The site on this Actinomycetes protein, which contains a pyridoxamine 5'-phosphate oxidase N-terminal domain, poses a problem of mixed chemistry. Aromatic and aliphatic side chains from helices, strands and loops lie near hydroxyl groups and charged residues, so a binder has to cover greasy surface without leaving polar groups buried and unpaired. The binder here is a 113-residue nanobody. All structures and binding outcomes are computer predictions, judged by how a model scores the interface, and none is measured.

Target sequence: MKTFDEGAARAFLAEPHVGVLAVAADGGPPAATPLWYVAEDDGTVWLVTSPTTRKARLLPGSGAATLVVHTVSPRTRFVSVDLELTDRSPATAQESRAIASRYLSGDALEGYLQFAQDHLGEEERFTFTPTRYRFADLTM

Starting nanobody: QVQLVESGGGLVQPGRSLRLSCAASGYGGIIALTAWYRQAPGKQRELVASILLDDSITYADSVKGRFTISRDNGKNTVYLQMNSLKPEDTAVYYCNVNGDDYWGQGTQVTVSS

A model of the two together, with the target as the first chain:
């Protein structure tokens, strides 16, 4: 197992892996869902989701979340980042395109964006500042 | 390549229930959106329900409260539970991923006495 510095952790987060966001609940299991995120060069993390999701309902009260990103190929790598919620605003069409473009391309991207415009209600952007990184790079 | 298999349709009496399944395989990218559509004879295809990767869910007004979309986390399968079926729900039901142009064969749902 190799040790990992914060610069390498942030570079890994900049790659478009699907993350899992965990939000503590007041009793019972946390909300833990796979989702798309954006990690900016300044360390800012943001995501877009429906205000009706369990994570969106829990976030204002919690003020915090943990994002876990994991790969198994070509290497097994894990980043866990604790996040402080710093902003909540209506998502713009530009933001929705920006996050979707990290993960989709071609017809899938355009189909998704058209569907989102036509059928998804008002989505919200949640913005976070990282407070702590934990990482493992498991090399064989 | 991409294979979408809809199943679970049938002929049922009004007030009964059906559960549709959409199984996806061979998709080379991330499935961010799975949606159920339906098309009745002589009508345009319409959205029934959708589920996003993060479990954000949308329903058409005509089915809200009666239909439930859900995901089987272990099987890459999306379900549509259709309760309190009405003759107006009669249609061929299709699933679609990411809003792209690929469509499966669909599954027929017929609600009649």
């Amino acid at each position: 197992m190799k040790t990992f510095d914060e610069g390498a952790a942030r570079a890994f987060l900049a790659e478009p892996h699907v993350g899992v966001l965990a939000v503590a609940a007041d009793g019972g299991p946390p909300a833990a869902t796979p989702l798309w995120y954006v990690a900016e060069d300044d360390g800012t993390v943001w995501l877009v989701t429906s205000p009706t999701t369990r994570k969106a309902r829990l976030l204002p009260g919690s003020g915090a979340a943990t994002l876990v990103v994991h790969t198994v190929s070509p290497r097994t790598r894990f980043v866990s980042v604790d996040l402080e919620l710093t902003d909540r605003s209506p998502a713009t069409a530009q933001e929705s395109r920006a996050i979707a473009s990290r993960y989709l391309s071609g017809d899938a991207l355009e189909g998704y964006l058209q569907f989102a415009q036509d059928h998804l209600g008002e989505e919200e952007r949640f913005t976070f500042t990282p407070t702590r990184y934990r990482f493992a790079d498991l090399t064989m | 390549q991409v294979q979408l298999v809809e199943s679970g349709g049938g002929l049922v009496q009004p007030g009964r229930s059906l559960r549709l399944s959409c199984a996806a395989s061979g998709y080379g990218g991330i499935i961010a959106l799975t949606a159920w559509y339906r098309q009745a004879p002589g009508k345009q295809r319409e959205l029934v329900a959708s589920i996003l990767l993060d479990d954000s869910i949308t329903y058409a007004d005509s089915v809200k409260g009666r239909f439930t979309i859900s995901r089987d986390n272990g099987k890459n399968t999306v379900y549509l539970q259709m309760n309190s079926l009405k003759p107006e729900d009669t249609a061929v039901y299709y699933c679609n991923v990411n809003g792209d142009d690929y469509w499966g064969q669909g599954t027929q749902v017929t609600v009649s006495s």

Residues are numbered sequentially along each chain, not by an antibody scheme. Every mutation is in the binder, and each mutant is made from and compared with the template, the best design so far.

Asn98Leu replaces a CDR3 asparagine that rests against target Ala108 and shares a backbone-to-backbone hydrogen bond with target Tyr112. The mutant is far inferior by the score, and the model cannot place it reliably. Leucine has the same backbone groups, so the asparagine side chain may help to shape the loop or simply suit a partly exposed position better.

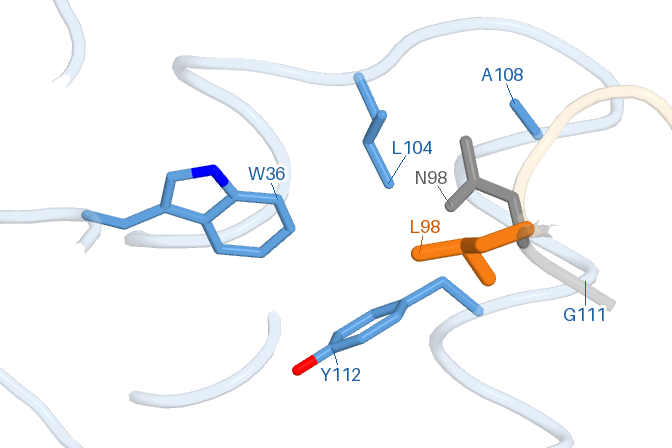
Asn98Leu overlaid on the template's pose near target Ala108, Gly111 and Tyr112, with the old side chain gray, the new one orange and target residues blue. Here and below, any dashes link polar atoms that lie close in one sampled model; some don't hold up in repeat predictions, and the text doesn't count them.

The next mutant combines Ile30Leu, Thr58Ser and Gly99Leu. In the template, Ile30 of CDR1 lies against target Tyr103, Thr58 of CDR2 grazes target His119 and Leu120, and Gly99 of CDR3 just reaches target Gly111. By the score, the combination is far inferior. No dependable binding geometry emerges, and the loss cannot be assigned to any one mutation.

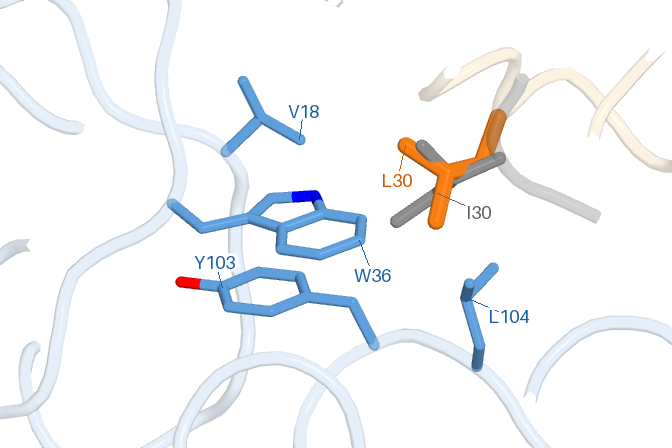
Ile30Leu overlaid on the template's pose, with target Val18, Trp36, Tyr103 and Leu104.

Leu33Tyr, Leu53Ser and Ser56Arg come together. Leu33 in CDR1 contacts target Tyr112 and Phe115, Leu53 in CDR2 covers target Val18, Pro34, Leu35 and Trp36, and Ser56 skims target Thr49, Ser50 and Thr53. This mutant also scores as far inferior, with no trustworthy pose. Serine would leave a hydrophobic patch poorly covered, though either of the two larger side chains could also be responsible.

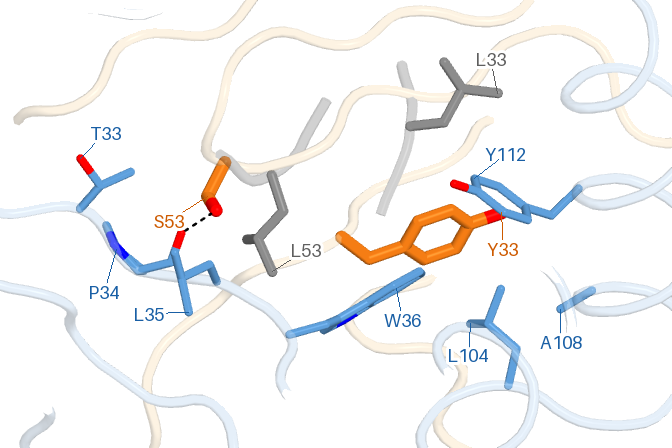
Leu53Ser and Leu33Tyr, with target residues including Pro34, Leu35, Trp36 and Tyr112.

Ala32Trp, Leu53Phe and Gly99Val enlarge one residue in each CDR. Ala32 touches target Trp36 and Tyr112, Leu53 sits on target Val18 and the stretch from Pro34 to Trp36, and Gly99 hardly meets target Gly111. The result is superior by the score and becomes the template.

Trp32 keeps the alanine's partners and adds target Leu104, Phe53 covers the same patch as the leucine, and Val99 presses on target Gly111 and Phe115. Elsewhere, binder Ser56 gains hydrogen bonds to target Thr49 and the backbone of target Ser50, while binder Ile30, Leu33 and Ala35 lose their packing against target Tyr103, Tyr112 and Phe115, respectively. Fuller coverage of nonpolar surface probably outweighs those losses, but the share of each mutation is unknown.

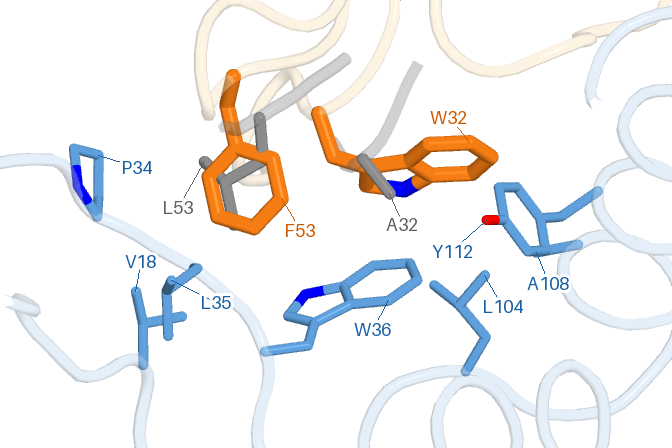
Leu53Phe and Ala32Trp, with target residues including Pro34, Leu35, Trp36, Leu104 and Tyr112.

Ile30Leu is now paired with Val99Thr. Ile30 has no lasting contact in this template, and Val99 lies on target Gly111 and Phe115. The score rates the pair superior, and both mutations are carried forward. Leu30 brushes target Val18 and Trp36, while Thr99 keeps both of the valine's partners. Threonine has a similar branched shape with a hydroxyl in place of a methyl, which may suit a partly solvated spot, although the gain could equally come from Leu30.

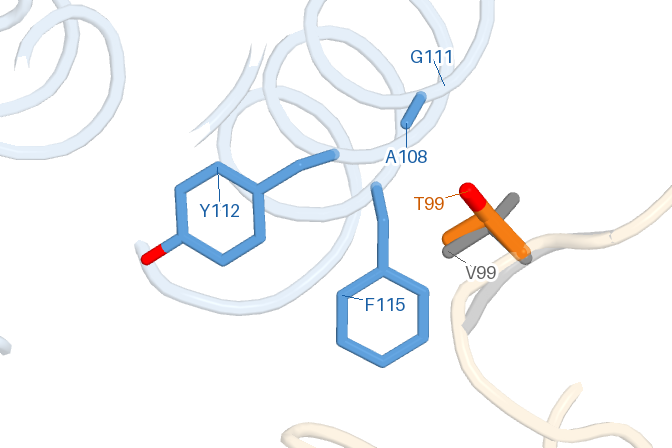
Val99Thr beside target Ala108, Gly111, Tyr112 and Phe115.

Leu52Tyr arrives with the reversion Thr99Val. Leu52 in CDR2 makes only glancing contact with target Tyr112, Leu120 and Glu123, and Thr99 rests on target Gly111 and Phe115. The mutant is far inferior by the score. Tyr52 hydrogen-bonds to target Tyr112 and lies against both it and Phe115, while Val99 retains only target Gly111. The added ring may disturb how CDR3 meets the helix, and its new contacts evidently do not make up for what the pair costs.

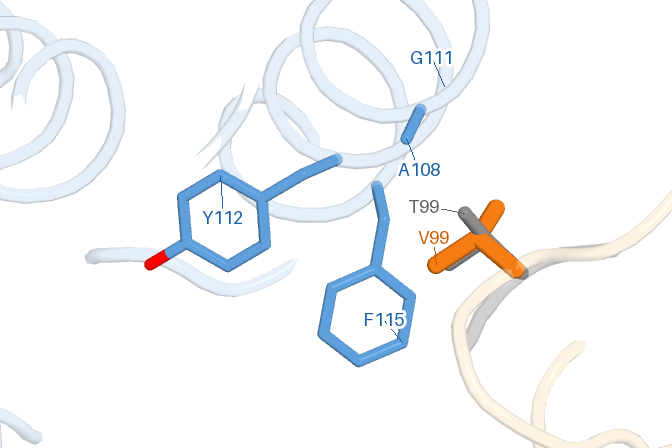
Thr99Val beside target Ala108, Gly111, Tyr112 and Phe115.

Asp55Thr and Thr99Ser change a CDR2 aspartate at the fringe of target Thr33 and Thr53, and the threonine on target Gly111 and Phe115. Together they are far inferior by the score. Thr55 stays peripheral, adding a faint touch on target Lys55, and Ser99 only grazes the threonine's partners. Losing the methyl group probably loosens packing on the helix, though removal of the aspartate's charge may also count.

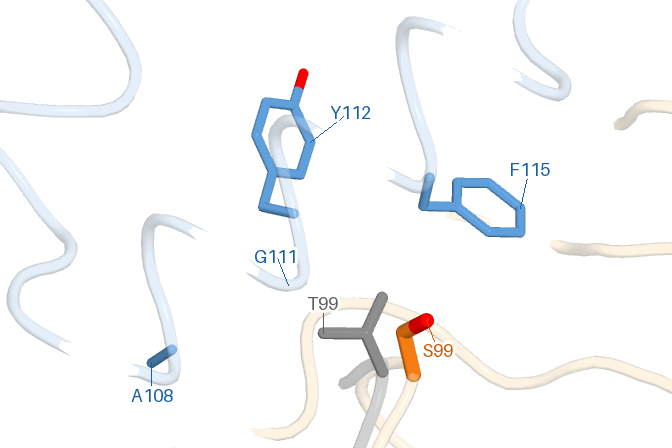
Thr99Ser with target Ala108, Gly111, Tyr112 and Phe115.

Trp32Ile, Phe53Ala and Thr99Glu alter all three loops. In the template, Trp32 meets target Trp36, Leu104 and Tyr112, Phe53 covers target Pro34, Leu35 and Trp36, and Thr99 sits on target Gly111 and Phe115. The score marks this mutant as far inferior, and its placement is uncertain. Removing two aromatic rings while bringing a charge to a nonpolar surface plausibly undermines much of the interface.

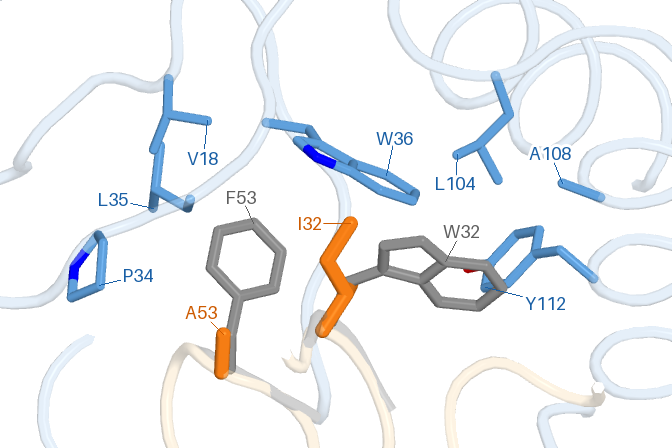
Trp32Ile and Phe53Ala overlaid on the template's pose, near target Pro34, Leu35, Trp36, Leu104 and Tyr112.

Another mutant carries Leu33Tyr, Phe53Leu and Asp55Tyr. Leu33 leans on target Phe115, Phe53 on target Pro34 through Trp36, and Asp55 lightly touches target Thr33 and Thr53. It proves far inferior by the score and yields no credible complex. Leucine at binder position 53 is compatible with a defined interface in the starting design, so the tyrosines are the likelier cause, though neither is isolated here.

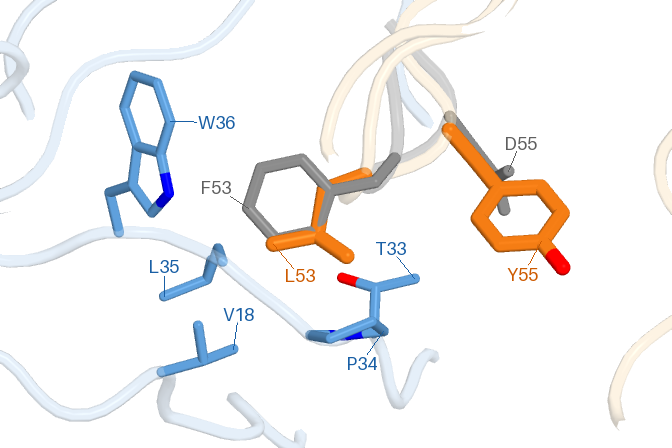
Phe53Leu and Asp55Tyr, with target Val18, Thr33, Pro34, Leu35 and Trp36.

Asp100Ser, made alone, changes a CDR3 residue that has no persistent contact with the target. By the score the mutant is far superior, and it becomes the template. Ser100 has no persistent contact either, so the contacts do not explain the gain. Removing a negative charge or changing the loop's preferred shape might help indirectly.

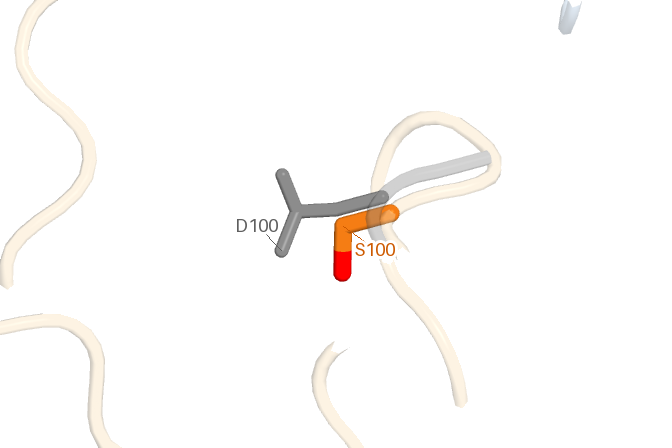
Asp100Ser, with no target residue near enough to be drawn.

Leu33Tyr is next made by itself, replacing the leucine that rests on target Phe115. It is far inferior by the score, and the model finds no convincing way to dock it. The longer, rigid ring and its hydroxyl probably do not fit where leucine does. This mutation could therefore account for the two earlier losses that include it, although those arise on other templates.

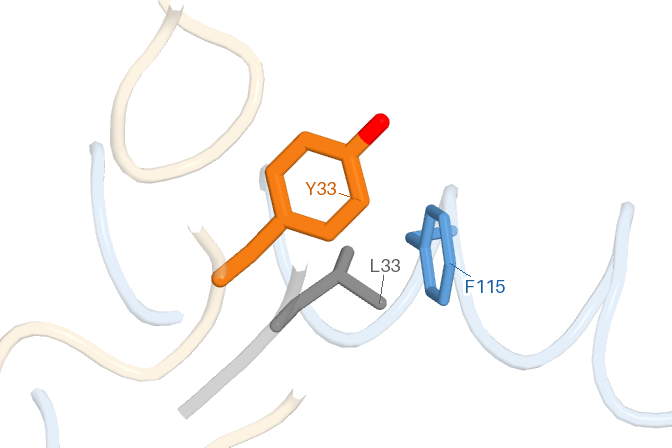
Leu33Tyr next to target Phe115.

Leu33Ile, Ile57Val and Thr99Leu all introduce aliphatic residues. Leu33 contacts target Phe115, Ile57 in CDR2 skims target Ser50, and Thr99 contacts target Gly111 and Phe115. The set scores as far inferior. Ile33 still meets target Phe115, Val57 brushes target Ser50 and Thr52, and Leu99 trades target Gly111 for Tyr112 while keeping Phe115. Binder Phe53 also picks up target Val18. With so much contact preserved, the fault may lie in side-chain shape at binder position 33 or 99.

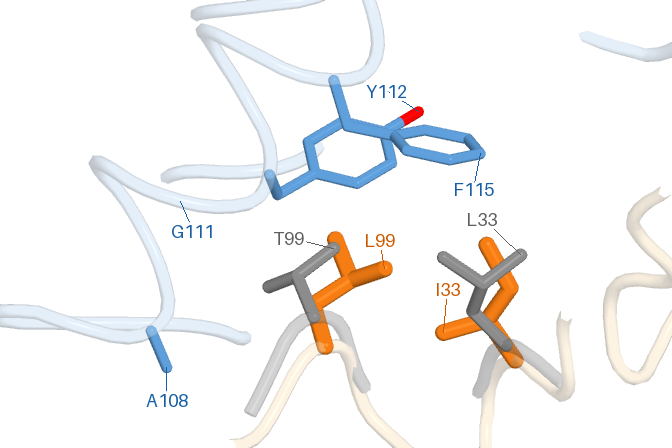
Thr99Leu and Leu33Ile, with target Ala108, Gly111, Tyr112 and Phe115.

Ser56Arg replaces the CDR2 serine that hydrogen-bonds to target Thr49 and to the backbone of target Ser50, against which it also packs. The mutant is inferior by the score. Arg56 lies along both residues, hydrogen-bonds to target Tyr112 and forms a salt bridge with target Glu123. However, binder Asp54 loses its hydrogen bond to target Thr49, along with its packing and salt bridge with target Lys55. The arginine seems to gain its new partners at the expense of a more valuable local network.

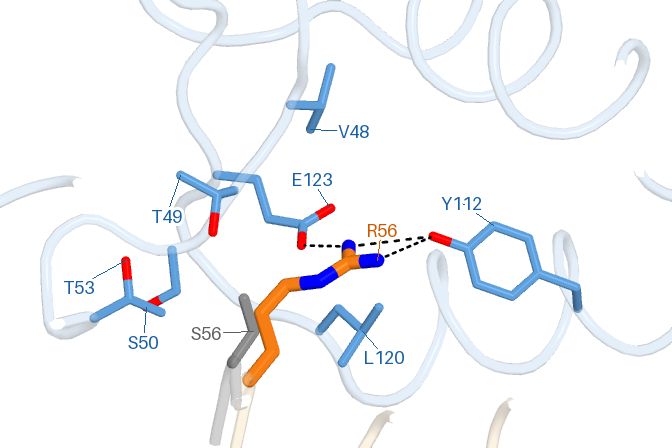
Ser56Arg among target residues including Thr49, Ser50, Tyr112 and Glu123.

Leu33Phe puts an aromatic ring without a hydroxyl in place of the leucine on target Phe115. The score places it far below the template, making it greatly inferior. Phe33 still contacts target Phe115, but binder Thr99 no longer does. This suggests crowding around the target's ring, and implies that the hydroxyl is not tyrosine's only problem at this position.

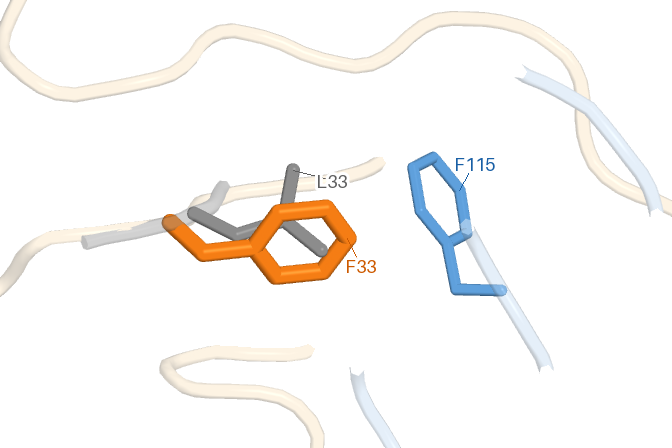
Leu33Phe next to target Phe115.

Phe53Val and Thr99Asp change the ring covering target Pro34, Leu35 and Trp36 and the threonine covering target Gly111 and Phe115. The pair is far inferior by the score, with no well-defined pose. Valine may be too short to span its patch, and aspartate would be costly to bury against the helix, but the two effects cannot be separated.

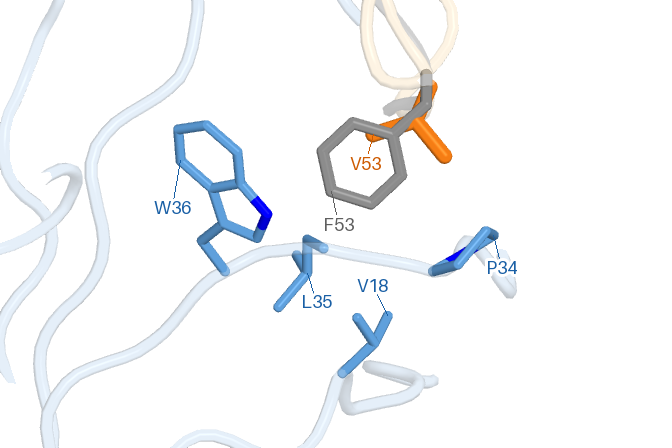
Phe53Val with target Val18, Pro34, Leu35 and Trp36.

Leu33Val shortens the side chain on target Phe115, while Asp55His replaces the aspartate bordering target Thr33 and Thr53. By the score, this mutant is far inferior. Val33 keeps contact with target Phe115, and His55 grazes only target Thr53. These small shifts do not readily explain so large a loss. Valine may fill the space less well than leucine, or the aspartate may matter indirectly.

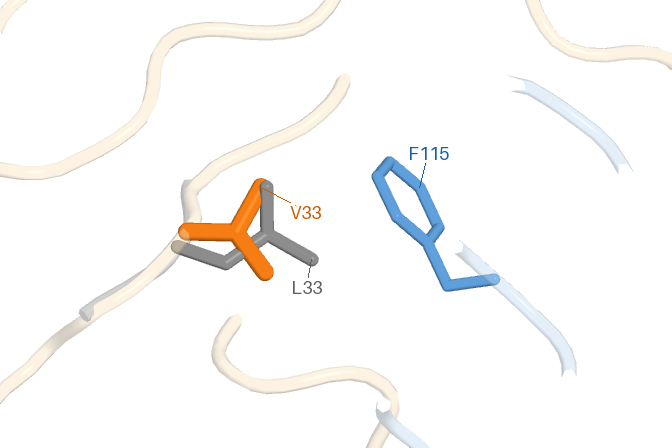
Leu33Val next to target Phe115.

Thr99Trp places the largest side chain where threonine meets target Gly111 and Phe115. The outcome is far inferior by the score. Trp99 reaches target Leu104, Gly111 and Tyr112 and hydrogen-bonds to the backbone of target Ala108, but leaves Phe115. Binder Trp32 gains target Val18 and loses Tyr112, binder Leu52 gains target Leu120, and binder Ser50 loses target Phe115. The new indole appears to compete for surface that Trp32 already covers.

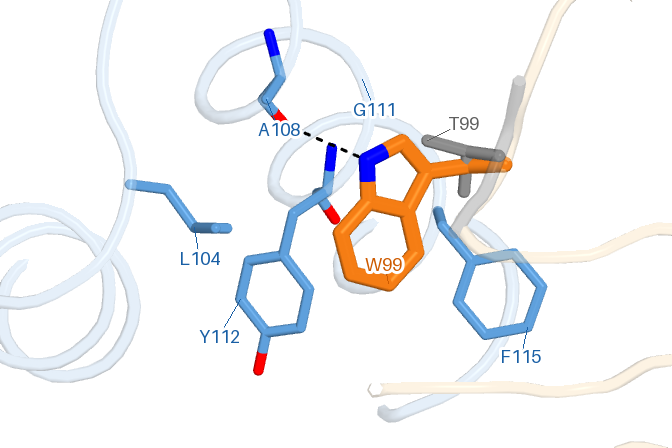
Thr99Trp with target Leu104, Ala108, Gly111, Tyr112 and Phe115.

The best design overall is the template established by Asp100Ser. It differs from the start by Ile30Leu, Ala32Trp, Leu53Phe, Gly99Thr and Asp100Ser, is far superior to it by the score, and has a confidently predicted interface.

Final nanobody: QVQLVESGGGLVQPGRSLRLSCAASGYGGLIWLTAWYRQAPGKQRELVASILFDDSITYADSVKGRFTISRDNGKNTVYLQMNSLKPEDTAVYYCNVNTSDYWGQGTQVTVSS

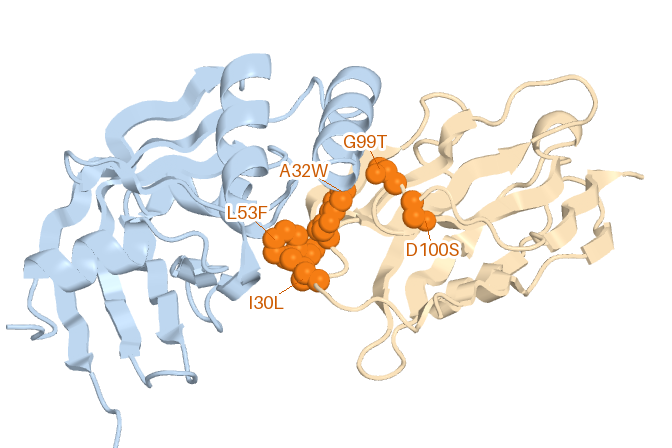
The whole final complex, with the target pale blue, the binder pale orange and the side chains that differ from the start as orange spheres.

The predictions favor aromatic coverage around target Trp36. Binder Trp32 spans that residue, Leu104 and Tyr112, while binder Phe53 covers target Pro34 through Trp36. These rings enter together and are only ever replaced alongside other mutations, so their separate worth is uncertain. Target Phe115 is enclosed by binder Leu33, Ser50, Thr99 and framework Leu47, which also reaches target His119. Here the predictions favor moderate size: leucine at binder position 33 and a compact, branched, uncharged residue such as threonine at 99. On the polar side, they favor binder Asp54 paired with target Lys55 and Thr49, and a small Ser56 bonding to target Thr49 and Ser50. Serine is strongly preferred to aspartate at binder position 100, despite making no steady contact.

The clearest things to avoid in the binder, each tested alone, are tyrosine or phenylalanine at 33, tryptophan at 99, arginine at 56 and, in the starting design, leucine at 98. Small residues at 53, acidic residues at 99 and replacements of Asp55 are also suspect, though only on the evidence of combined mutations. On this target, new contacts that displace those around Phe115 or Lys55 go with weaker predicted binding.